# Substitutions in an antibody Fv directed at a YcgL domain protein

The target was the YcgL domain-containing protein NCTC12872_00483 from Gammaproteobacteria.

Target sequence: MICAIYRSSKKEGMYLYIEKKEDFSSLPEELLNSFGKPQFAMLFNLKGEKQLRIASNDEVLNTIKQQGFYLQVPPLPENLLNSLK

Starting Fv, with heavy (H:) and light (L:) chains each numbered sequentially: VH: EVQLLESGPELVRLGASVKVSCKASGYSFTENVMYWVKQSHGKSLEWIGYILAKYDLISYNQKFKGKATLTVDKSSSTAFMHLNSLTSEDSAVYYCARSTVSIKGGKLSMYWGQGTSVTVSS VL: DIVMTQAAPSVPVTPGESVSISCRSSKSVLGANGYYNLYWFLQRPGQSPQLLIYRVSKRASGVPDRFSGSGSGTAFTLRISKVEAEDVGVYYCMQASNNERTFGGGTKLDVK

A model of the two together, with the target as the first chain:
């Protein structure tokens, strides 16, 4: 599977992986509203030689097959924890 | 089976605050969108905001920014809505509701709490 | 802001007959997911709301076939075929586009 990867316009470090470029039909409007306007980043071969750093290629592939998308959230930064004080 | 149990009725004084809880059971709490909705007596529904707990994403109706604060406790599968500086216009029934995040291969499911009556007295 | 209008505050019906409930939006409710994000809810007397229809015409889980939705442009219709006594209540349309969620004023189904 070759997936399309999009950057979030609203949330830095958040990325959306979908099976077909420009097909957001599997996403609820609530998620897309929070994600903002998707900004295309690249195509990526989940069955190719290159590996993602943030999760296994198989985890992402299986998630897309099950729910129609994979959403990469940024790691919980220490900044967010400090700002909750 | 999926259930949402809201905290009981509240009678509160003008200018006070109230915190309504919504406990989810029967399914993964983080795999859903959690909504809060207001219904004033004899009137239509107003959405307040929603949380996608899995992703730590929150959105508010602009009308309720500064009035309502939405939080979740993932360990207890409980959503909370805090209303501050209560006025008589805040007297209403408040619902929590949940829907699935993904509808691939299925139909959207949505479940509602029983409602929490908040009455603000002068 | 998108205004949702249900012109009829009440619609009388006889059990076994079909009825249609109308809803109009002031603007397009086309969402970023490529769908018209138009919903229908039923609130039975003394009960919480229940989702019936999403994305104009898709029935929510557990909703009987007698409920159907349709729409074109900014005009949307909920149709209830062979109305049953349990269908009594207030029907609300709602739109969810552009980070807005607004409900119509409701239409009471008055079963005679």
């Amino acid at each position: 599977m070759i997936c399309a990867i999009y950057r979030s316009s609203k949330k830095e470090g958040m990325y959306l992986y979908i099976e077909k470029k420009e097909d957001f039909s599997s996403l609820p409007e609530e998620l897309l509203n929070s994600f903002g306007k998707p900004q295309f980043a690249m195509l990526f071969n989940l069955k190719g030689e290159k590996q993602l750093r943030i999760a296994s290629n198989d985890e992402v592939l299986n998630t897309i097959k099950q729910q129609g998308f994979y959403l990469q959230v940024p790691p919980l930064p220490e900044n967010l924890l400090n700002s909750l004080k | 089976e999926v259930q949402l149990l809201e905290s009981g009725p509240e009678l509160v004084r003008l200018g006070a605050s109230v915190k309504v809880s919504c406990k989810a059971s029967g399914y993964s709490f983080t795999e859903n969108v959690m909504y809060w909705v207001k219904q004033s007596h004899g009137k239509s529904l107003e959405w307040i905001g929603y949380i996608l707990a899995k992703y730590d994403l929150i959105s508010y109706n602009q009308k309720f920014k500064g009035k309502a604060t939405l939080t979740v406790d993932k360990s207890s599968s409980t959503a909370f809505m805090h209303l501050n500086s209560l006025t008589s216009e805040d007297s209403a029934v408040y619902y929590c509701a949940r829907s699935t995040v993904s509808i691939k291969g299925g139909k959207l499911s949505m479940y509602w709490g029983q409602g929490t009556s908040v009455t603000v007295s002068s | 802001d998108i205004v949702m209008t249900q012109a009829a505050p009440s619609v009388p019906v006889t059990p076994g007959e079909s009825v249609s409930i109308s809803c109009r939006s002031s603007k397009s409710v086309l969402g970023a997911n490529g769908y018209y994000n138009l919903y229908w809810f039923l609130q039975r007397p003394g009960q919480s709301p229940q989702l019936l229809i999403y994305r104009v015409s898709k029935r929510a889980s557990g909703v009987p076939d007698r409920f159907s939705g349709s729409g074109s442009g900014t005009a949307f219709t909920l149709r209830i075929s062979k109305v049953e006594a349990e269908d009594v209540g207030v029907y609300y349309c709602m739109q969810a586009s552009n980070n807005e969620r607004t409900f119509g004023g409701g239409t009471k189904l008055d079963v005679k």

All structures and binding effects here are model predictions, and experiments might show something different.

1. H:L57W, in CDR-H2, left computed binding about level with the starting design. The leucine had rested against target Lys11, Met14 and Ser34. Tryptophan kept those neighbors and reached target Leu71 as well, but H:Tyr55 lost touch with target Leu31, and H:Lys104 lost a hydrogen bond to the backbone of target Lys65. The site apparently had room for a larger hydrophobic group without rewarding it. The starting design remained the incumbent.

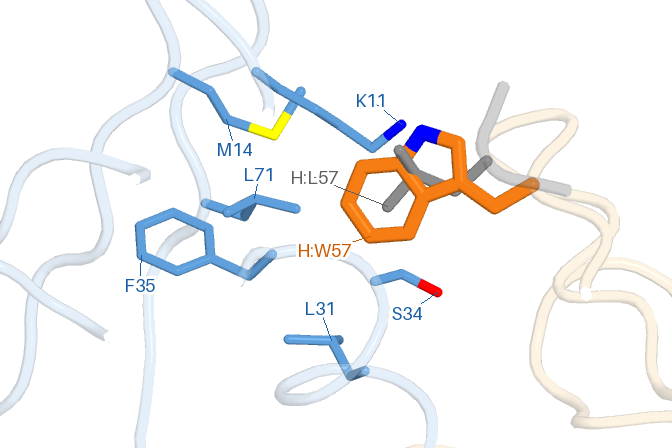
H:L57W near target Lys11, Met14, Ser34 and Leu71, with the old side chain in gray, the new one in orange and target residues in blue. Throughout, dashed lines are the polar contacts of just the one model drawn; the text counts only contacts that most of the models share.

2. H:L52R, also in CDR-H2, was far inferior by the score. Leucine had lain against Glu30 and Leu31 in a target helix, and with arginine the complex could not be modelled reliably. A positive charge near a glutamate may look attractive, but the position probably called for a compact nonpolar group beside target Leu31.

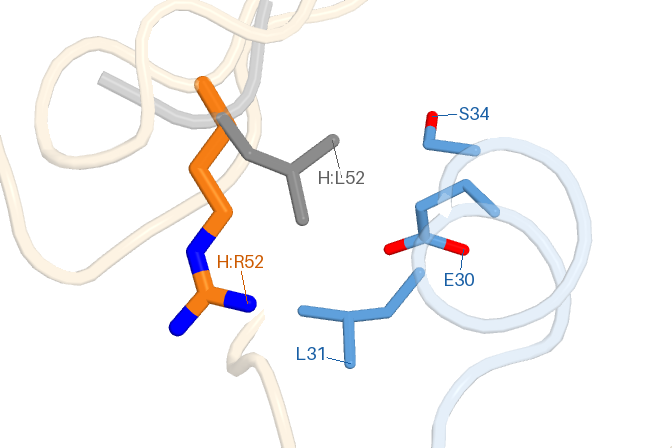
H:L52R with target Glu30, Leu31 and Ser34.

3. L:Y39F, in CDR-L1, was predicted to be harmless but no improvement. Tyrosine had only grazed target Glu30, and phenylalanine made no consistent contact. Elsewhere, H:Val101 met target Phe69 and L:Arg101 formed a hydrogen bond to target Asn33. The hydroxyl seemed dispensable at this stage, and the incumbent stood.

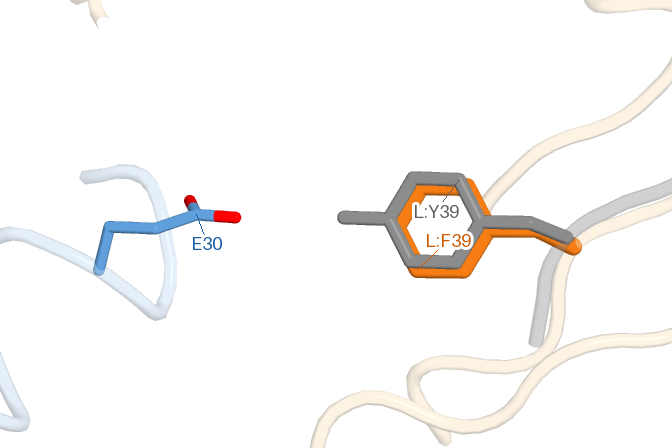
L:Y39F with target Glu30.

4. With H:Y50K in CDR-H2 and L:R55G in CDR-L2, computed binding went down sharply. H:Tyr50 had pressed against target Glu30 and hydrogen-bonded to its backbone, while L:Arg55 had bonded to the backbone of target Ser25 and Leu27. The mutant had no dependable bound structure. Side chains that grip a target's backbone can help fix a binder's orientation, so either loss could plausibly have done the damage; neither was tested alone.

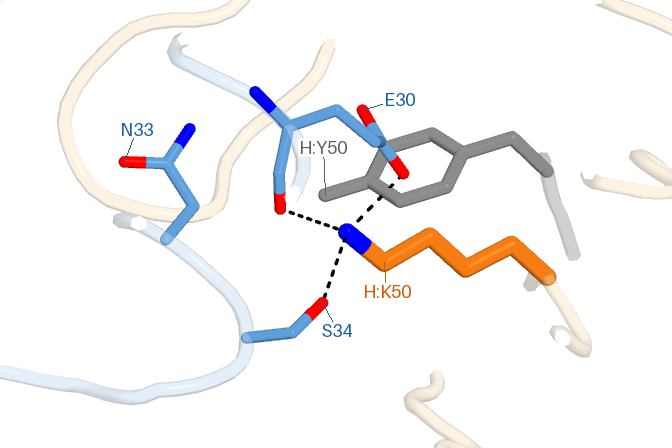
H:Y50K with target Glu30, Asn33 and Ser34.

5. H:L57A was predicted to be harmful. Where leucine had covered target Lys11, Met14 and Ser34, alanine merely brushed Lys11 and Ser34 and did not reach the methionine. Together with the tryptophan mutant, this suggested a minimum size: leucine was enough to fill the space, and a methyl group was too little.

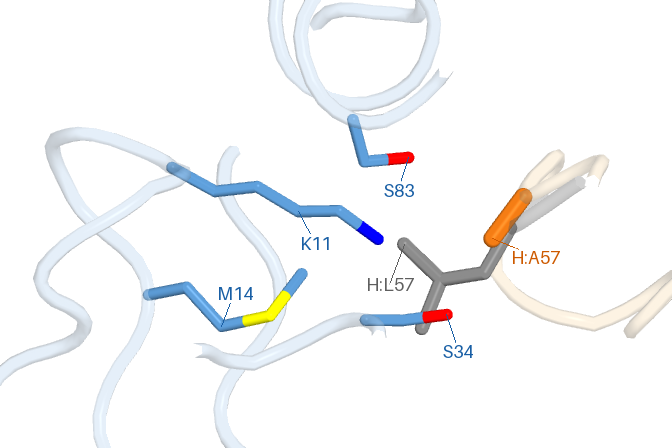
H:L57A with target Lys11, Met14 and Ser34.

6. Computed binding went up with H:S102Y, in CDR-H3. Serine had touched target Gln67 and hydrogen-bonded to its backbone. Tyrosine gave up that bond but lay against both Gln67 and target Phe69. Meanwhile H:Lys104 lost its bond to the backbone of target Ile64, L:Ala32 lost its bond to target Glu29, and contact with target Leu32 passed from L:Ala32 to L:Asn33. The added aromatic packing may have outweighed these losses, though the wider rearrangement could also have contributed. This mutant became the incumbent.

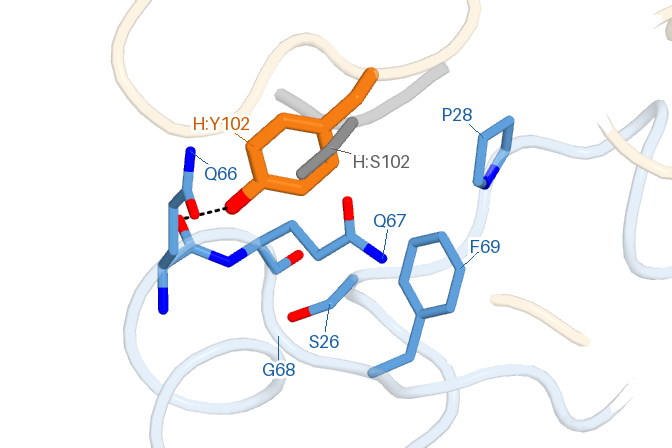
H:S102Y with target Pro28, Gln66, Gln67, Gly68 and Phe69.

7. H:Y55R, in CDR-H2, was predicted to be very harmful. The tyrosine ring had sat on a hydrophobic patch formed by target Leu31, Leu71 and Val73. No trustworthy placement emerged for the arginine mutant. A likely reason is that a charged group is costly to remove from water, and these side chains offered it no polar partner.

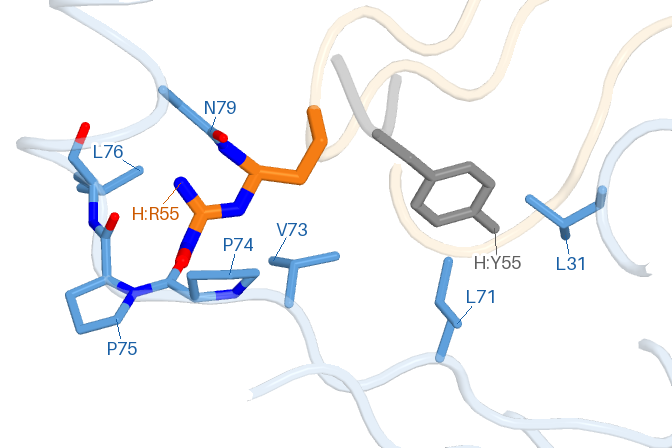
H:Y55R with target Leu31, Leu71, Val73 and Pro74.

8. By the score, H:V33I in CDR-H1 was roughly equal to the incumbent. Isoleucine leaned on target Glu30 just as valine had, and its extra carbon found no new partner. L:Arg101 gained packing and a salt bridge with the same glutamate, and contact with target Leu32 returned from L:Asn33 to L:Ala32. The substitution was not kept.

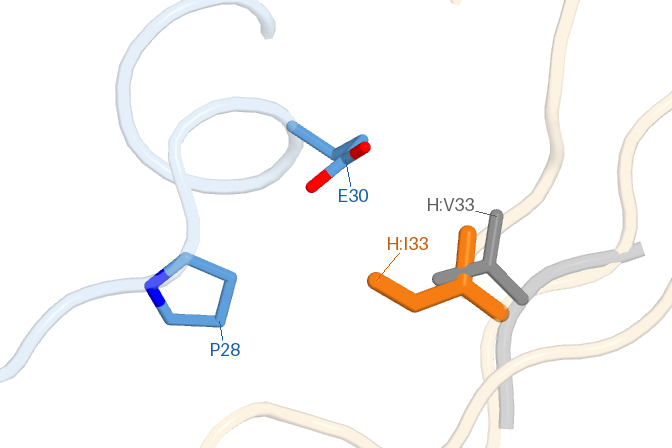
H:V33I with target Pro28 and Glu30.

9. L:N99T, in CDR-L3, made no appreciable difference to computed binding. The binder's asparagine had packed against target Asn33 and hydrogen-bonded to it through its own backbone, whereas threonine made only glancing contact. These interactions evidently contributed little, and the incumbent was unchanged.

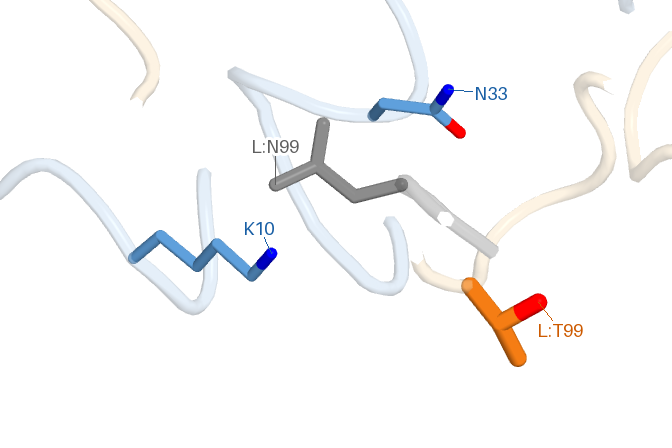
L:N99T with target Lys10 and Asn33.

10. The pair H:Y35H in CDR-H1 and H:V101L in CDR-H3 was superior by the score. Histidine stayed against target Glu30 but lacked the tyrosine's hydrogen bond, and leucine sat on target Pro28 as valine had. The new contacts appeared in the light chain: the backbones of L:Ala96 and L:Asn98 hydrogen-bonded to target Asn33, and L:Arg101 formed a salt bridge with target Glu29. The target helix may have settled more favorably against CDR-L3, but neither substitution could be credited alone. Both entered the incumbent.

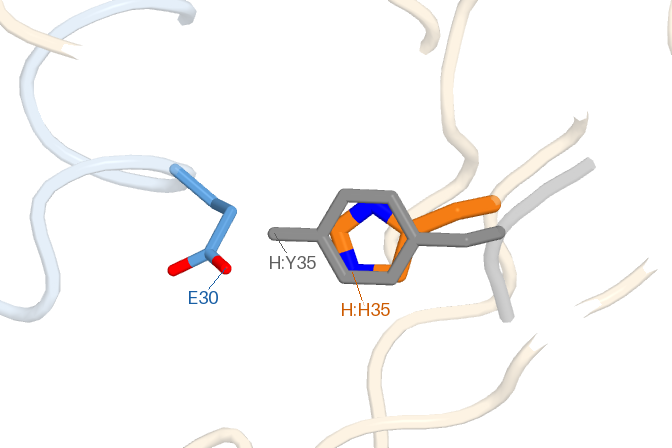
H:Y35H with target Glu30.

11. H:V33I, tried on the new incumbent, was predicted to be helpful. Isoleucine now reached target Pro28 in addition to Glu30. In CDR-H3, H:Tyr102 gained a hydrogen bond to target Gln67, H:Ile103 met target Ser26 and H:Lys104 met target Gly68. In exchange, H:Leu101 left Pro28, H:Tyr55 left target Leu31, and L:Asn33 lost its bond to the backbone of target Leu27. The contrast with mutant 8 suggested that the extra carbon became useful only once H:His35 and H:Leu101 were present. It was carried forward.

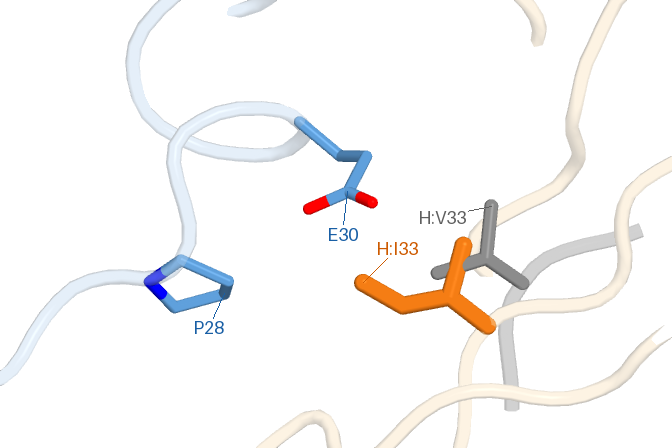
H:V33I with target Pro28 and Glu30.

12. Computed binding held about steady with H:Y102E. Tyrosine's packing on target Gln67 and Phe69 disappeared, as did its hydrogen bond, and glutamate only skimmed target Pro28. Other contacts shifted: H:Tyr55 regained target Leu31, H:Leu101 regained Pro28, and the backbone of H:Asp56 bonded to target Lys11, while H:Ile33, H:His35 and H:Leu57 each lost some packing. These changes may have balanced out, so the aromatic contact of mutant 6 did not look essential in this background. The incumbent kept its tyrosine.

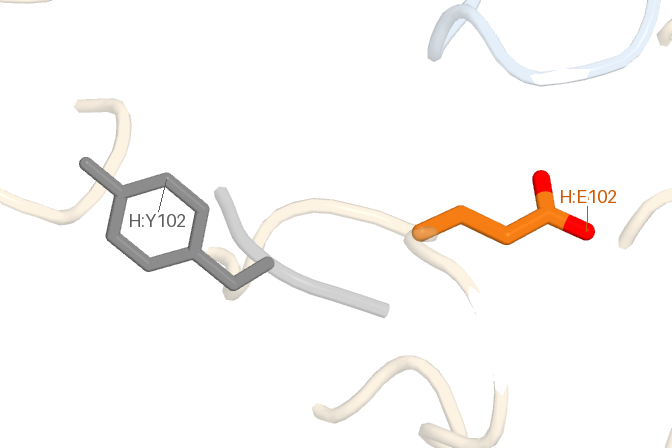
H:Y102E, with the old binder laid onto the new pose and no target residue close enough to be drawn.

13. H:I33Y sent computed binding steeply down. Tyrosine kept isoleucine's contact with target Glu30, gave up Pro28, and both touched Leu31 and hydrogen-bonded to its backbone. However, H:Leu52 lost that leucine, and H:Tyr102 lost its bond to target Gln67 and its packing on Phe69. Gains at H:Asp56, H:Leu101 and L:Asn33 did not compensate. The ring was probably too bulky for a site that accepted valine and isoleucine, which shows how a new hydrogen bond can come at the expense of overall fit.

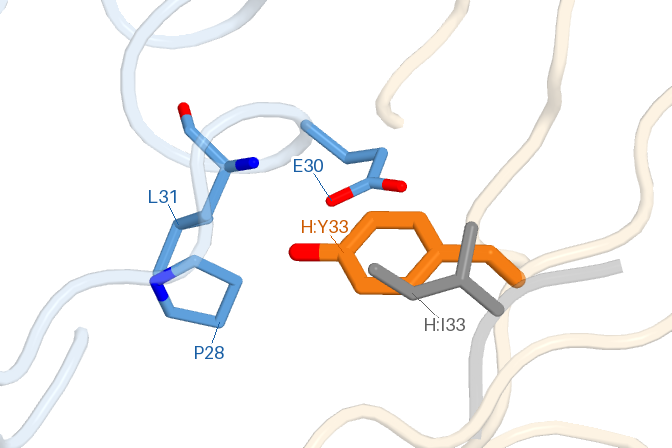
H:I33Y with target Pro28, Glu30 and Leu31.

14. H:I103L, in CDR-H3, proved superior by the score. Isoleucine had touched target Ser26, and leucine covered both Ser26 and Pro28. H:Lys104 also gained packing on target Lys65 and L:Asn33 gained a hydrogen bond to target Glu29, though H:Tyr102 lost its bond to target Gln67. Leucine is the same size as isoleucine but branches farther from the backbone, which may have let it fit against the proline ring. This mutant took over as the incumbent.

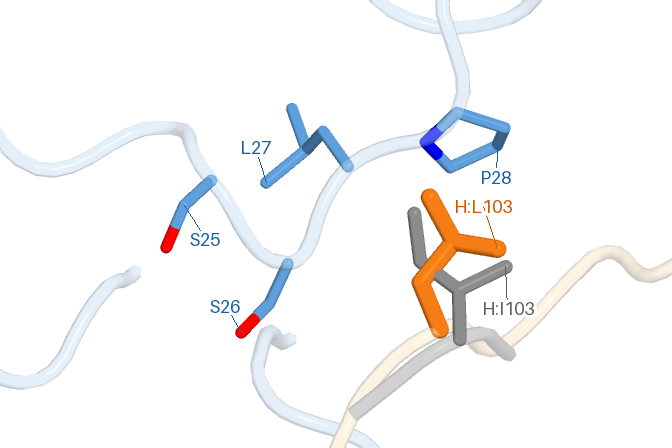
H:I103L with target Ser25, Ser26, Leu27 and Pro28.

15. Together, H:G106R in CDR-H3 and L:Y35T in CDR-L1 were predicted to be harmless, with no clear benefit. Neither glycine nor arginine at H:106 engaged the target consistently. L:Tyr35 had rested on target Ser25, while threonine came only faintly into contact with target Glu29. Both positions appeared peripheral, and neither substitution was retained.

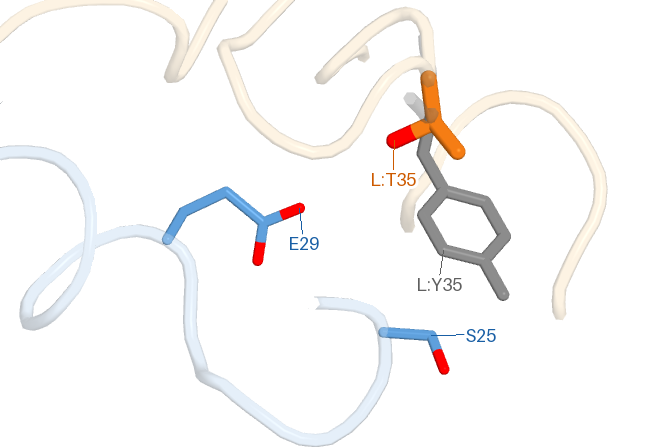
L:Y35T with target Ser25 and Glu29.

16. H:Y55N was inferior to the incumbent by the score. Asparagine still contacted target Leu71 and Val73, as tyrosine had, although H:Leu57 slipped away from target Lys11. Having the same neighbors does not guarantee the same fit: a small polar amide presumably covered this nonpolar surface less well than a ring. That reading also suited the larger predicted loss with arginine.

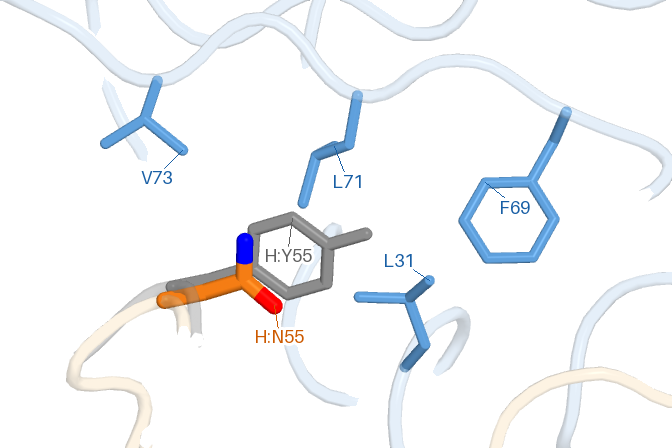
H:Y55N with target Leu31, Phe69, Leu71 and Val73.

17. L:N99D left computed binding essentially where it was. Asparagine's packing on target Asn33 gave way to marginal contacts with Asn33 and Lys10, and L:Ala96 picked up target Glu29. The new negative charge formed no salt bridge with the lysine. As with threonine, the position seemed tolerant, and the incumbent stayed.

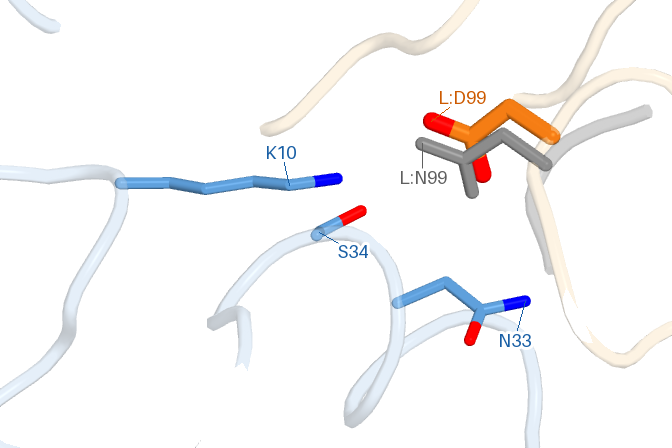
L:N99D with target Lys10, Asn33 and Ser34.

18. L:Y35T on its own was about even with the incumbent by the score. Contact with target Ser25 was again traded for a slight touch on Glu29. H:Tyr50 lost a hydrogen bond to target Ser34, and L:Asn33 lost one to Glu29, without evident cost. This made it unlikely that mutant 15 had concealed two large, opposing effects. The substitution was not adopted.

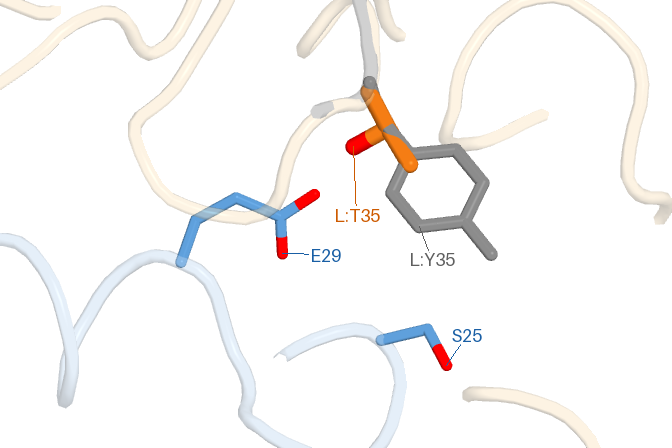
L:Y35T with target Ser25 and Glu29.

The best design overall was mutant 14, which carried H:V33I, H:Y35H, H:V101L, H:S102Y and H:I103L with an unchanged light chain. It was far superior to the starting design by the score, and its interface was predicted with confidence.

Final sequence: VH: EVQLLESGPELVRLGASVKVSCKASGYSFTENIMHWVKQSHGKSLEWIGYILAKYDLISYNQKFKGKATLTVDKSSSTAFMHLNSLTSEDSAVYYCARSTLYLKGGKLSMYWGQGTSVTVSS VL: DIVMTQAAPSVPVTPGESVSISCRSSKSVLGANGYYNLYWFLQRPGQSPQLLIYRVSKRASGVPDRFSGSGSGTAFTLRISKVEAEDVGVYYCMQASNNERTFGGGTKLDVK

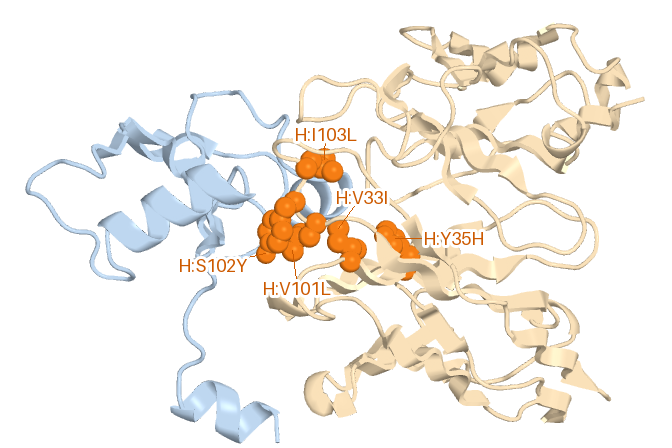
The whole final complex, with the target in pale blue, the binder in pale orange and side chains that differ from the start as orange spheres.

The predictions favored a binder that surrounded the target's Pro28 to Ser34 stretch with well-fitted nonpolar groups and polar partners. Around target Pro28, they preferred medium aliphatic side chains: leucine at H:103, and isoleucine at H:33 in the company of H:His35 and H:Leu101. The neighboring hydrophobic surface was best served by leucine at H:52 against target Leu31, an aromatic ring at H:55 against Leu71 and Val73, and a hydrophobic group of at least leucine's size at H:57 against Lys11 and Met14. Tyrosine at H:102, beside target Gln67 and Phe69, was preferred to serine, though glutamate later did about as well.

In the final model, target Glu29 formed a salt bridge with L:Arg55 and hydrogen bonds with L:Asn33 and L:Tyr39. Target Glu30 paired with L:Arg101, and target Asn33 bonded to the CDR-L3 backbone. Most of these polar contacts were not tested individually, but the predictions argued against replacing H:Tyr50 and L:Arg55 together, both of which held the target's backbone. They also disfavored arginine at H:52, arginine or asparagine at H:55, alanine at H:57 and tyrosine at H:33. The changes tried at L:35, L:99 and H:106 offered little either way. Above all, the predictions favored a snug nonpolar fit around target Pro28 and Leu31, with the binder's charges kept off the hydrophobic patch.